# Pairing a minibinder with a strand and a helix

An exposed strand offers backbone groups that need hydrogen-bond partners, while a greasy helix beside it offers side chains that need cover from water. This site, on a STAS/SEC14 domain-containing protein, presents both. The structures here are predictions, and every statement about binding is deduced from them, with nothing measured.

Target sequence: MDMKKHGLSIGINRIESVFFVTLKAIGTLTHEDYLVITPMLEGALSQVDQPKVSLFLDATELDGWDLRAAWDDLKLGLKHKSEFERVAILGNKDWQEWAAKIGSWFIAGEIKYFEDEDDALKWLRY

Starting 88-residue minibinder: MKKYKLFILQNPDNDADRFKAYVELPKGKVLEFTYINGDGEYLEVRILSEEEAEEPPEESEINETEYEPSEEFEEFEKIIEKVVEALQ

In silico complex, binder last:
């Protein structure tokens, strides 16, 4: 029996009303995996008035997922209760093909793609 | 509603700073929640297959009625319940 590698990890660090959210995606994610992310973030963010969110997405081991649809669903689910200040996406392989799939994200200006983790974290601080 | 197993994974001699909860999902998946309250507050969720889920310790040593819940623990349970409701 072959096991597919599959993983989603979401970590949320909270200091007062500031949240640092880390997402790590491994393998091929499904819509059902996404249905966990939204209520978890909503549950955590709803405990604070005017939460401020910095998001770090580690996609270095992500093989397949409709990232555009997942990102749109995440933004819609959180749009009315929180503000994302910055979103950094970390990848390190086949990013040219990946950038074509998420090119509209870079147009927004609040979402940036990085190949170096330290660069991504420095950018999230500003 | 308690459709999850709760484990306290810290030393029995310390304040319980780490909790894990496992929730069964359709199609043979399991949610693993980890809560840590130490130098800062941290909440993590992982989506696992049943084969990837850790074997928990015996529940007879630790149960919900013997552990005095904190406000942080109550908030942790609220988040679990919201995720379970969204998946039902």
């Amino acid at each position: 029996m072959d096991m597919k590698k599959h993983g989603l990890s979401i970590g949320i660090n909270r200091i007062e009303s500031v949240f640092f959210v880390t997402l790590k995606a491994i393998g091929t994610l499904t819509h059902e995996d996404y249905l966990v992310i939204t209520p978890m973030l909503e549950g955590a963010l709803s405990q604070v008035d005017q939460p401020k969110v910095s998001l770090f997405l580690d996609a270095t081991e992500l093989d397949g997922w409709d990232l555009r649809a997942a990102w749109d669903d995440l933004k819609l689910g959180l749009k009315h209760k929180s503000e994302f200040e910055r979103v950094a996406i970390l990848g390190n392989k086949d990013w040219q093909e990946w950038a074509a799939k998420i090119g509209s994200w870079f147009i927004a200006g609040e979402i940036k793609y990085f190949e170096d983790e330290d660069d991504a974290l420095k950018w999230l601080r500003y | 509603m308690k459709k999850y197993k709760l484990f306290i994974l810290q030393n029995p001699d310390n304040d319980a700073d780490r909790f894990k909860a496992y929730v069964e999902l359709p199609k043979g998946k399991v949610l693993e929640f980890t809560y840590i309250n130490g130098d800062g507050e941290y909440l993590e969720v992982r989506i696992l297959s049943e084969e990837e889920a850790e074997e928990p310790p015996e529940e007879s040593e630790i149960n919900e009625t013997e552990y005095e819940p904190s406000e942080e623990f109550e908030e942790f349970e609220k988040i679990i319940e919201k995720v379970v409701e969204a998946l039902q």

Binder strand 4 pairs with the target strand through backbone hydrogen bonds, joining binder L43, V45 and I47 to target I12, I10 and L8. Binder helix 1 lies against the target helix, from L35 to Q47. All substitutions are in the binder, and each variant is compared with the working design, the best so far.

## 1. R46L/E51I

R46L/E51I makes the modelled interaction much weaker. Binder R46, on strand 4, rests against target S9, while E51, in a loop, only grazes target M1 and M3. Both charged residues become greasy, and no reliable complex is predicted, so the cause cannot be traced.

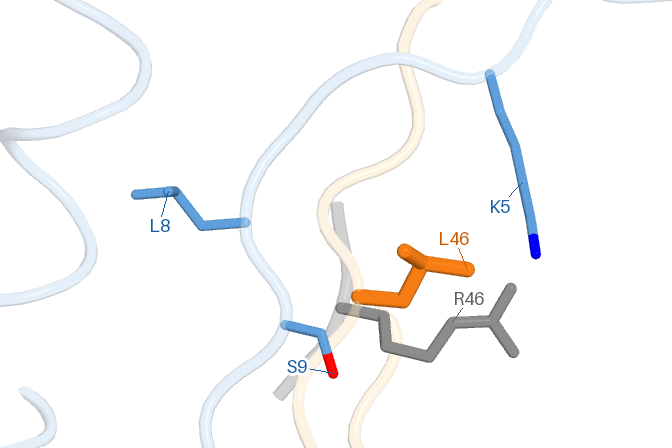
R46L near target K5, L8 and S9, with the old side chain gray, the new one orange and target residues blue. In every panel, a dashed line is a polar contact in that particular model; the description keeps to bonds found in a majority of the models.

## 2. L43Q/I47A

With L43Q/I47A, the modelled interaction is about unchanged. Binder Q43 keeps the backbone hydrogen bond to target I12 but leaves M40. Binder A47 gives up the bond to target L8 and the packing on D33 and V36. These contacts appear dispensable here, and the starting design stays.

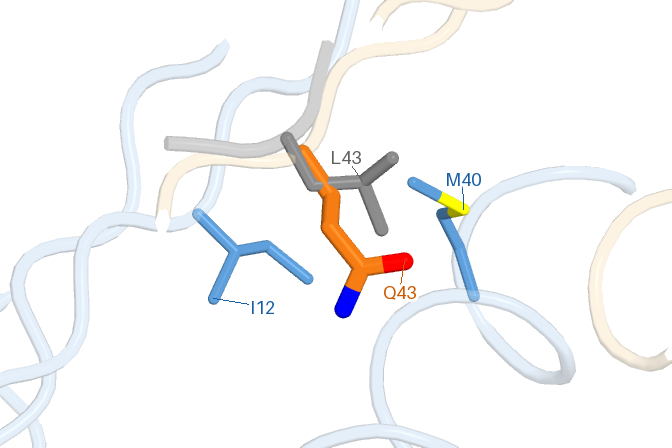
L43Q beside target I12 and M40.

## 3. V45A/E75F

The modelled interaction gets stronger with V45A/E75F. Binder A45 retains its backbone bond to target I10 and its contact with M40, though it packs less widely than valine. On helix 1, binder E75 touches only target Q47, whereas F75 reaches R14, F19, A44, Q47 and V48.

Burying the ring plausibly outweighs the lost salt bridge between binder E41 and target R14, but neither substitution is tested alone. Both enter the working design.

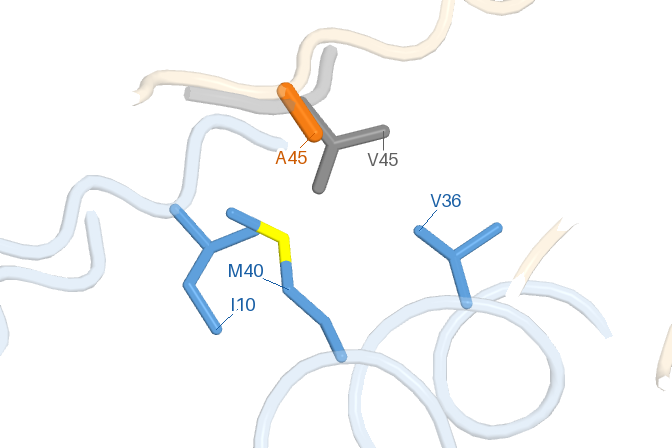
V45A beside target I10, V36 and M40.

## 4. Y42N/A45K

Y42N/A45K leaves the modelled interaction far weaker, with no dependable pose. On strand 4, the substitutions remove the binder ring covering target G11 and N13 and put a long, charged side chain where A45 faces target M40. Either could be costly.

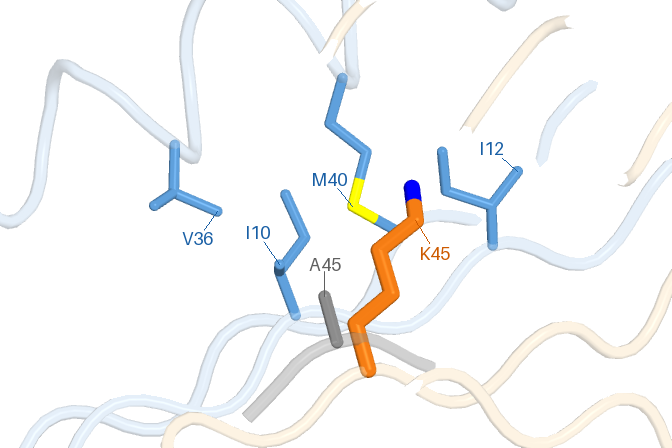
A45K laid onto the earlier design's pose, with target I10, I12, V36 and M40.

## 5. F33L/L43F

For F33L/L43F, the modelled interaction is weaker. Binder L33, on strand 3, packs against target M40, which F33 only brushes. Binder F43 keeps its backbone bond but trades packing on target M40 for I12. Hydrogen bonds to target S9 and N13 disappear, so the larger ring may disturb the paired strands.

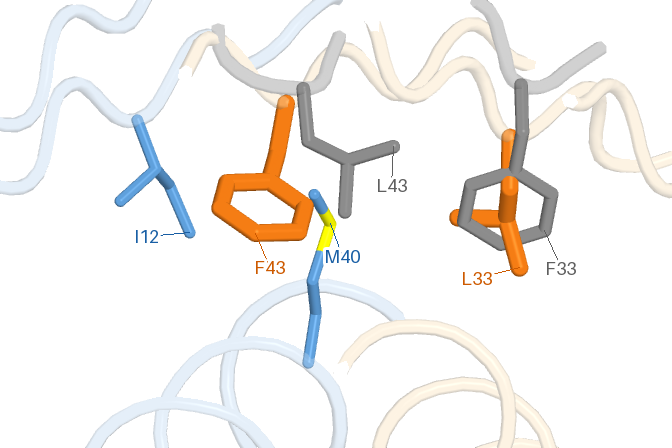
L43F and F33L beside target I12 and M40.

## 6. R18E/E85K

The charge reversals R18E/E85K leave the modelled interaction essentially as it is. Neither binder position, on strand 2 and helix 1 respectively, holds a steady contact before or after, which fits the result. The pair is not kept.

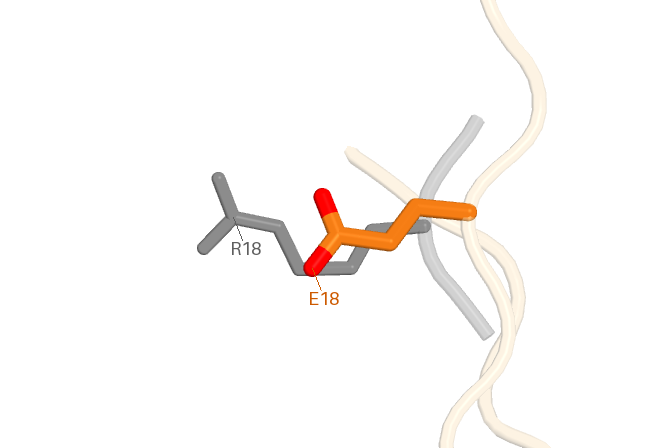
R18E, with no target residue close enough to be drawn.

## 7. R46N/I79F

R46N/I79F weakens the modelled interaction sharply, and no trustworthy pose emerges. Binder I79, on helix 1, sits against target M40 and A44, where a ring might be too bulky. However, the arginine beside target S9 is also gone, as in variant 1, so the ring may be harmless.

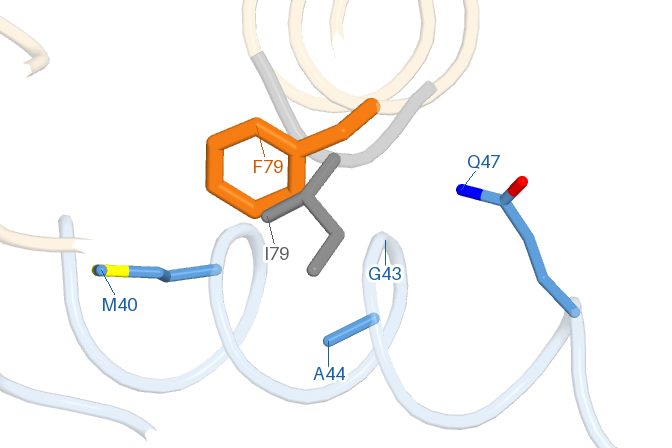
I79F beside target M40, G43, A44 and Q47.

## 8. K78R/A86E/L87A

Little changes in the modelled interaction with K78R/A86E/L87A, all on helix 1. Binder R78 adds a hydrogen bond to target Q47. Binder E86 still touches target P39 but approaches the like charge of target E42, and A87 nearly loses target L35. Gains and losses may cancel, and none of the substitutions is retained.

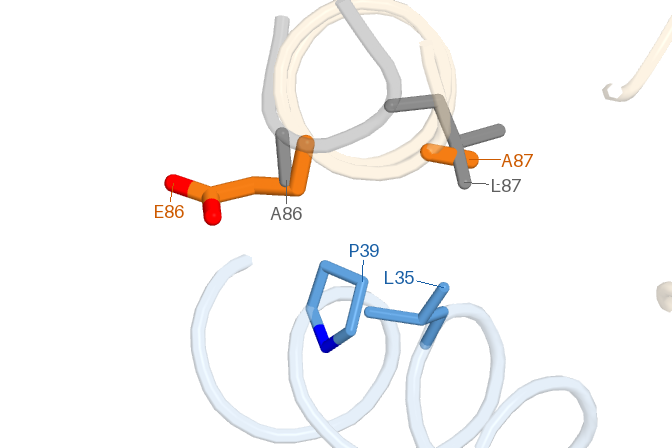
A86E and L87A beside target L35 and P39.

## 9. I47M/S60A

I47M/S60A strengthens the modelled interaction. Binder I47 bonds to the backbone of target L8 and packs on L8 and V36, yet M47 merely skims target E32. Binder position 60, in a loop, has no steady contact either way. Although binder I79 regains target G43, the contacts do not explain the improvement. The working design now carries V45A/I47M/S60A/E75F.

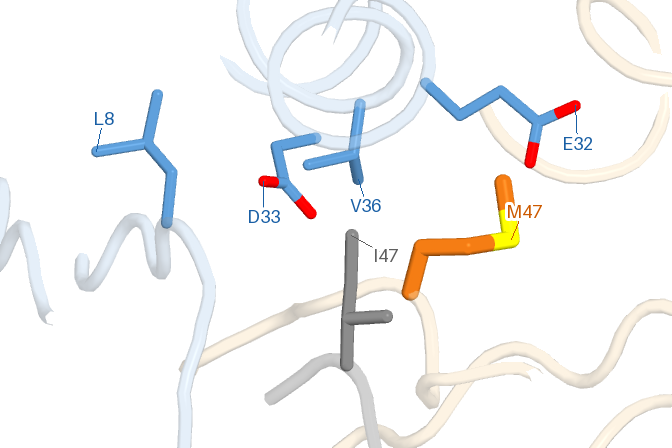
I47M beside target L8, E32, D33 and V36.

## 10. E44A/I79A

Under E44A/I79A, the modelled interaction weakens. Binder E44 lies over target S9 and G11, and binder I79 covers target M40, G43 and A44. The alanines make only glancing contacts, so lost coverage of the strand, the helix or both is the likely cost.

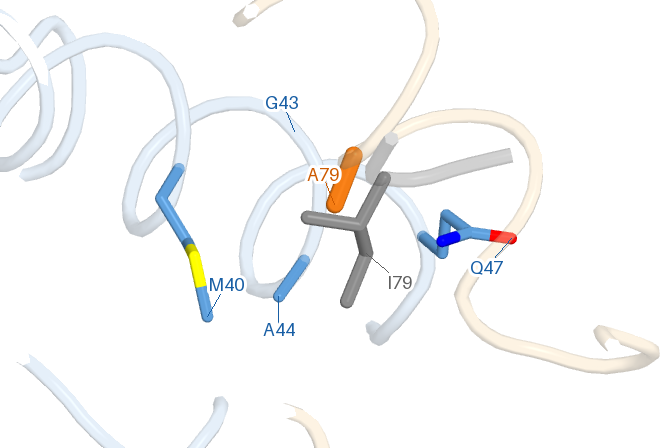
I79A beside target M40, G43, A44 and Q47.

## 11. F33L/A45E/F76Y

F33L/A45E/F76Y gives a much weaker modelled interaction. Binder E45 packs among target I10, V36 and M40 but loses the backbone bond to I10. Burying a carboxylate among nonpolar groups is expensive and is the likeliest problem. On helix 1, binder Y76 gains a hydrogen bond to the backbone of target I12, while binder position 33 still only brushes target M40.

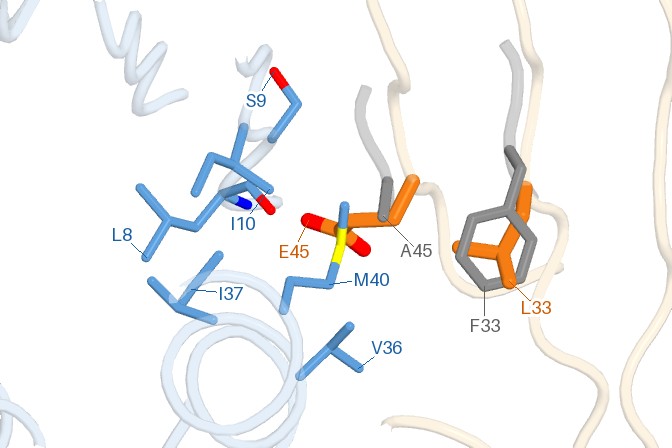
A45E and F33L with target L8, S9, I10, V36, I37 and M40.

## 12. A45N/V83K

The modelled interaction is far weaker with A45N/V83K, and the binder has no reliable placement. Binder A45 touches target M40, and binder V83, on helix 1, touches target P39 and M40. An amide and a charge would both have to shed water against this nonpolar patch, probably with little in return.

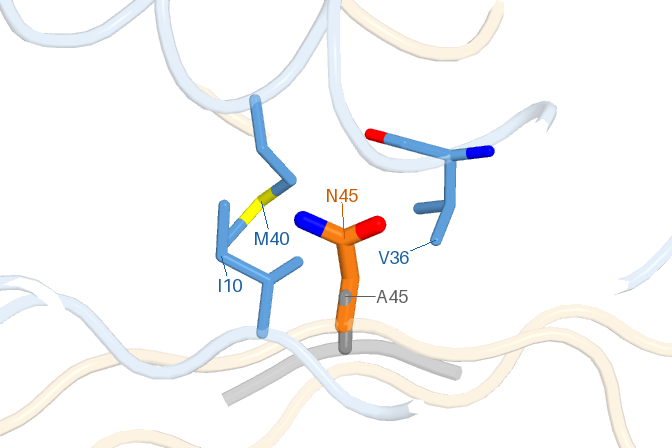
A45N laid onto the earlier design's pose, with target I10, V36 and M40.

## 13. A45Y/V83L

A45Y/V83L weakens the modelled interaction. Binder L83 keeps valine's contacts with target P39 and M40. Binder Y45 reaches target L8, D33, V36 and M40 and hydrogen-bonds to D33. However, the pose shifts, and binder positions 43 and 45 lose their backbone bonds to target I12 and I10. The added bulk seems to displace the strand.

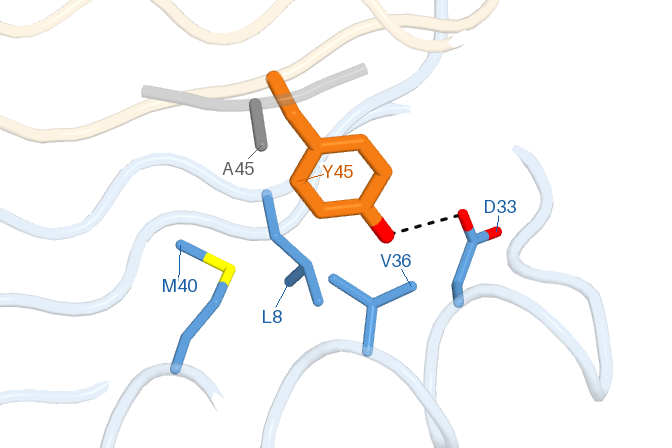
A45Y with target L8, D33, V36 and M40, the old binder laid onto the new pose.

## 14. R46K/E72V

With R46K/E72V, the modelled interaction becomes much weaker. Binder R46 packs on target K5 and S9, despite sharing a positive charge with K5, whereas K46 hardly touches target L8 and S9. Binder position 72, on helix 1, has no steady contact in either form. This suggests that arginine's reach or flat guanidinium group matters beyond its charge.

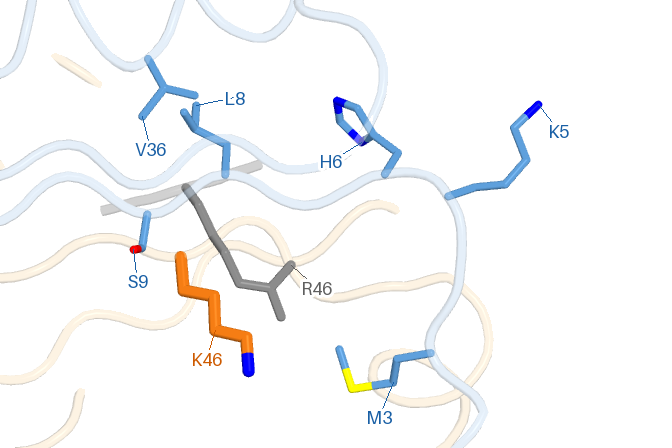
R46K with target M3, K5, H6, L8, S9 and V36.

## 15. F33L/R46P

F33L/R46P produces a large drop in modelled interaction strength. Binder P46 only grazes target L8 and S9, losing arginine's packing, and binder position 33 remains barely in contact with target M40. Proline lacks an amide hydrogen and fits strands poorly, which may compound the loss of arginine.

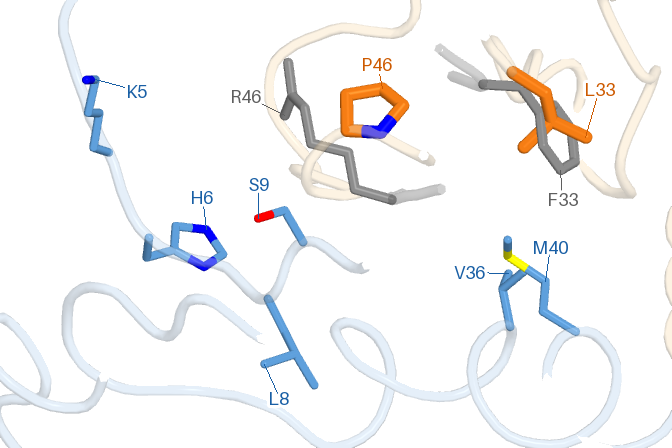
R46P and F33L with target K5, H6, L8, S9, V36 and M40.

## 16. F33M/V83T

The modelled interaction gets weaker with F33M/V83T. Binder M33 gains packing on target M40, but binder T83 loses it and keeps only P39. Threonine resembles valine with a hydroxyl in place of a methyl, which may suit this patch less well. Binder E44 also loses its packing on target S9 and G11.

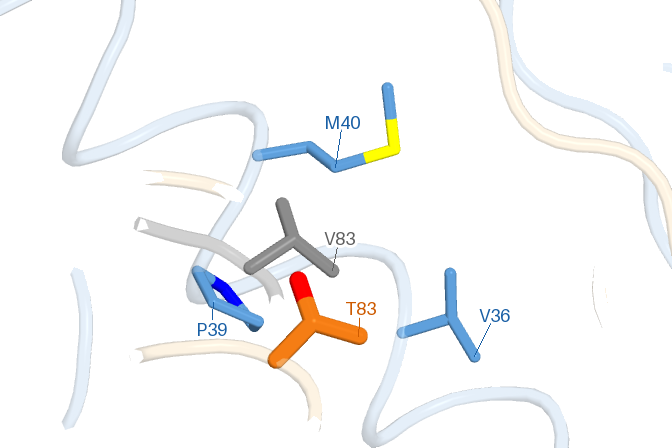
V83T beside target V36, P39 and M40.

## 17. E55K/I79L

E55K/I79L has no clear effect on the modelled interaction. Binder L79 still covers target M40 and G43, though not A44, so a similar aliphatic side chain appears adequate. In a binder loop, K55 loses only faint contacts with target M1 and M3. The working design is unchanged.

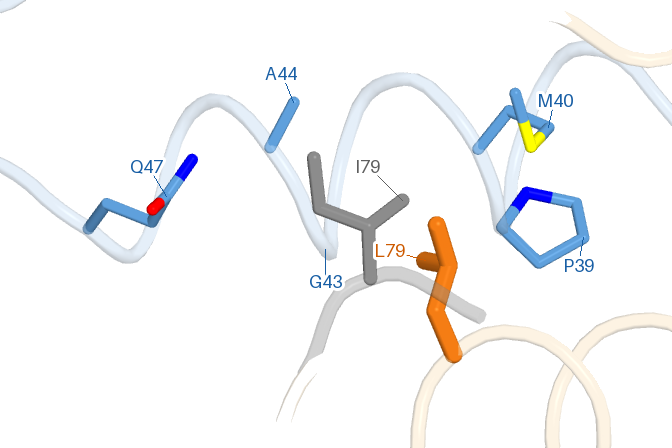
I79L beside target P39, M40, G43, A44 and Q47.

## 18. E41A/F75L

E41A/F75L yields a weaker modelled interaction. Binder A41 preserves the backbone hydrogen bond to target N13. Binder L75, however, just skims target R14 and Q47 and loses the ring's packing on F19, A44 and V48. This supports a role for phenylalanine, although removing the glutamate may contribute.

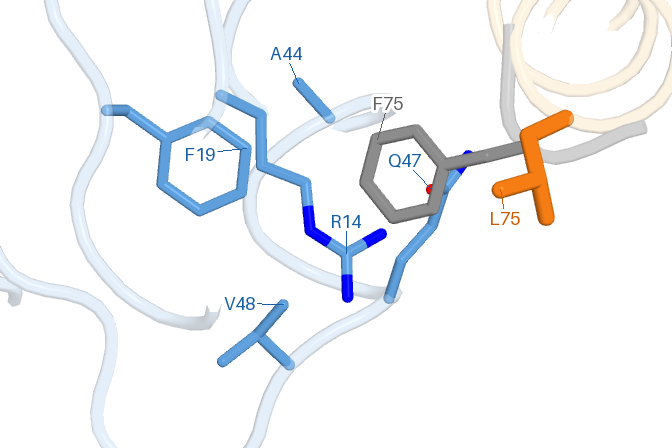
F75L beside target R14, F19, A44, Q47 and V48.

## 19. R18E/K20Q/K29Y

With R18E/K20Q/K29Y, the modelled interaction gets stronger. Binder positions 18 and 20, on strand 2, have no steady contacts before or after. On strand 3, binder K29 forms a salt bridge with target E32, whereas Y29 lightly touches target M3 and H6.

Elsewhere, binder L31, F33 and E41 gain packing on target V36, M40 and R14 respectively, while binder E44 and R46 lose packing on target S9. The benefit may be indirect and cannot be assigned to one substitution. All three are kept.

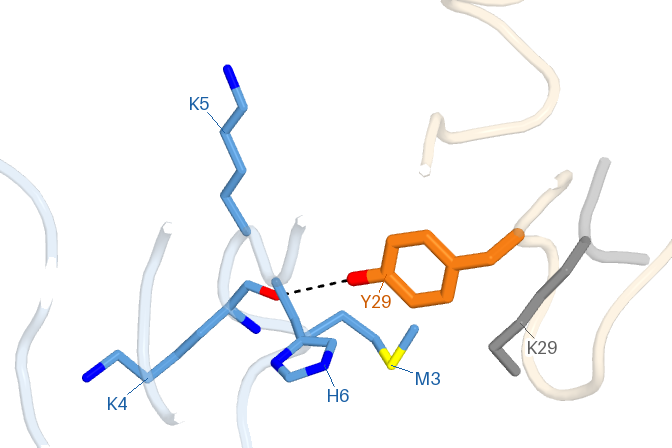
K29Y with target M3, K4, K5 and H6, the old binder laid onto the new pose.

## The final design

Variant 19 is the best overall, carrying R18E/K20Q/K29Y/V45A/I47M/S60A/E75F. Its interface is confidently predicted, and its modelled interaction is far stronger than that of the starting design.

Final sequence: MKKYKLFILQNPDNDADEFQAYVELPKGYVLEFTYINGDGEYLEARMLSEEEAEEPPEEAEINETEYEPSEEFEFFEKIIEKVVEALQ

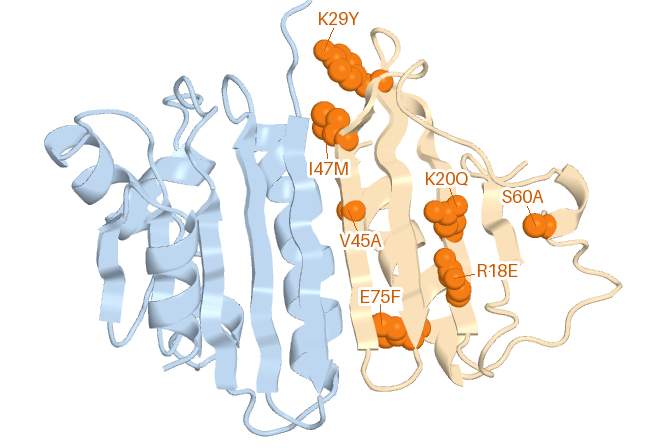
The whole final complex, with the target pale blue, the binder pale orange and side chains that differ from the start as orange spheres.

## What the target wants from a binder

The predictions favor a paired strand beside a nonpolar helix face. In the final design, binder E41, L43, A45 and M47 make backbone hydrogen bonds to target R14, I12, I10 and L8. Binder Y42 and E44 cover target G11, and binder E41 forms a salt bridge with target R14.

Binder position 45, facing target M40, favors a small nonpolar residue. Variants with charged, polar or aromatic side chains there all bind more weakly in the models. Position 46 favors arginine: every variant replacing it is predicted to be much weaker, even with lysine. Its contacts do not fully explain this, since it no longer packs on target S9 in the final design.

On the binder helix, the predictions favor phenylalanine at 75 near target A44 and Q47, isoleucine or leucine at 79 over target M40 and G43, and valine at 83 against target P39. Positions 86 and 87 appear more tolerant.

Because substitutions always come in combination, each preference is an inference. Together they argue against burying polar groups near target M40, crowding the paired strands, replacing binder R46, or shrinking the side chains at binder positions 75 and 79.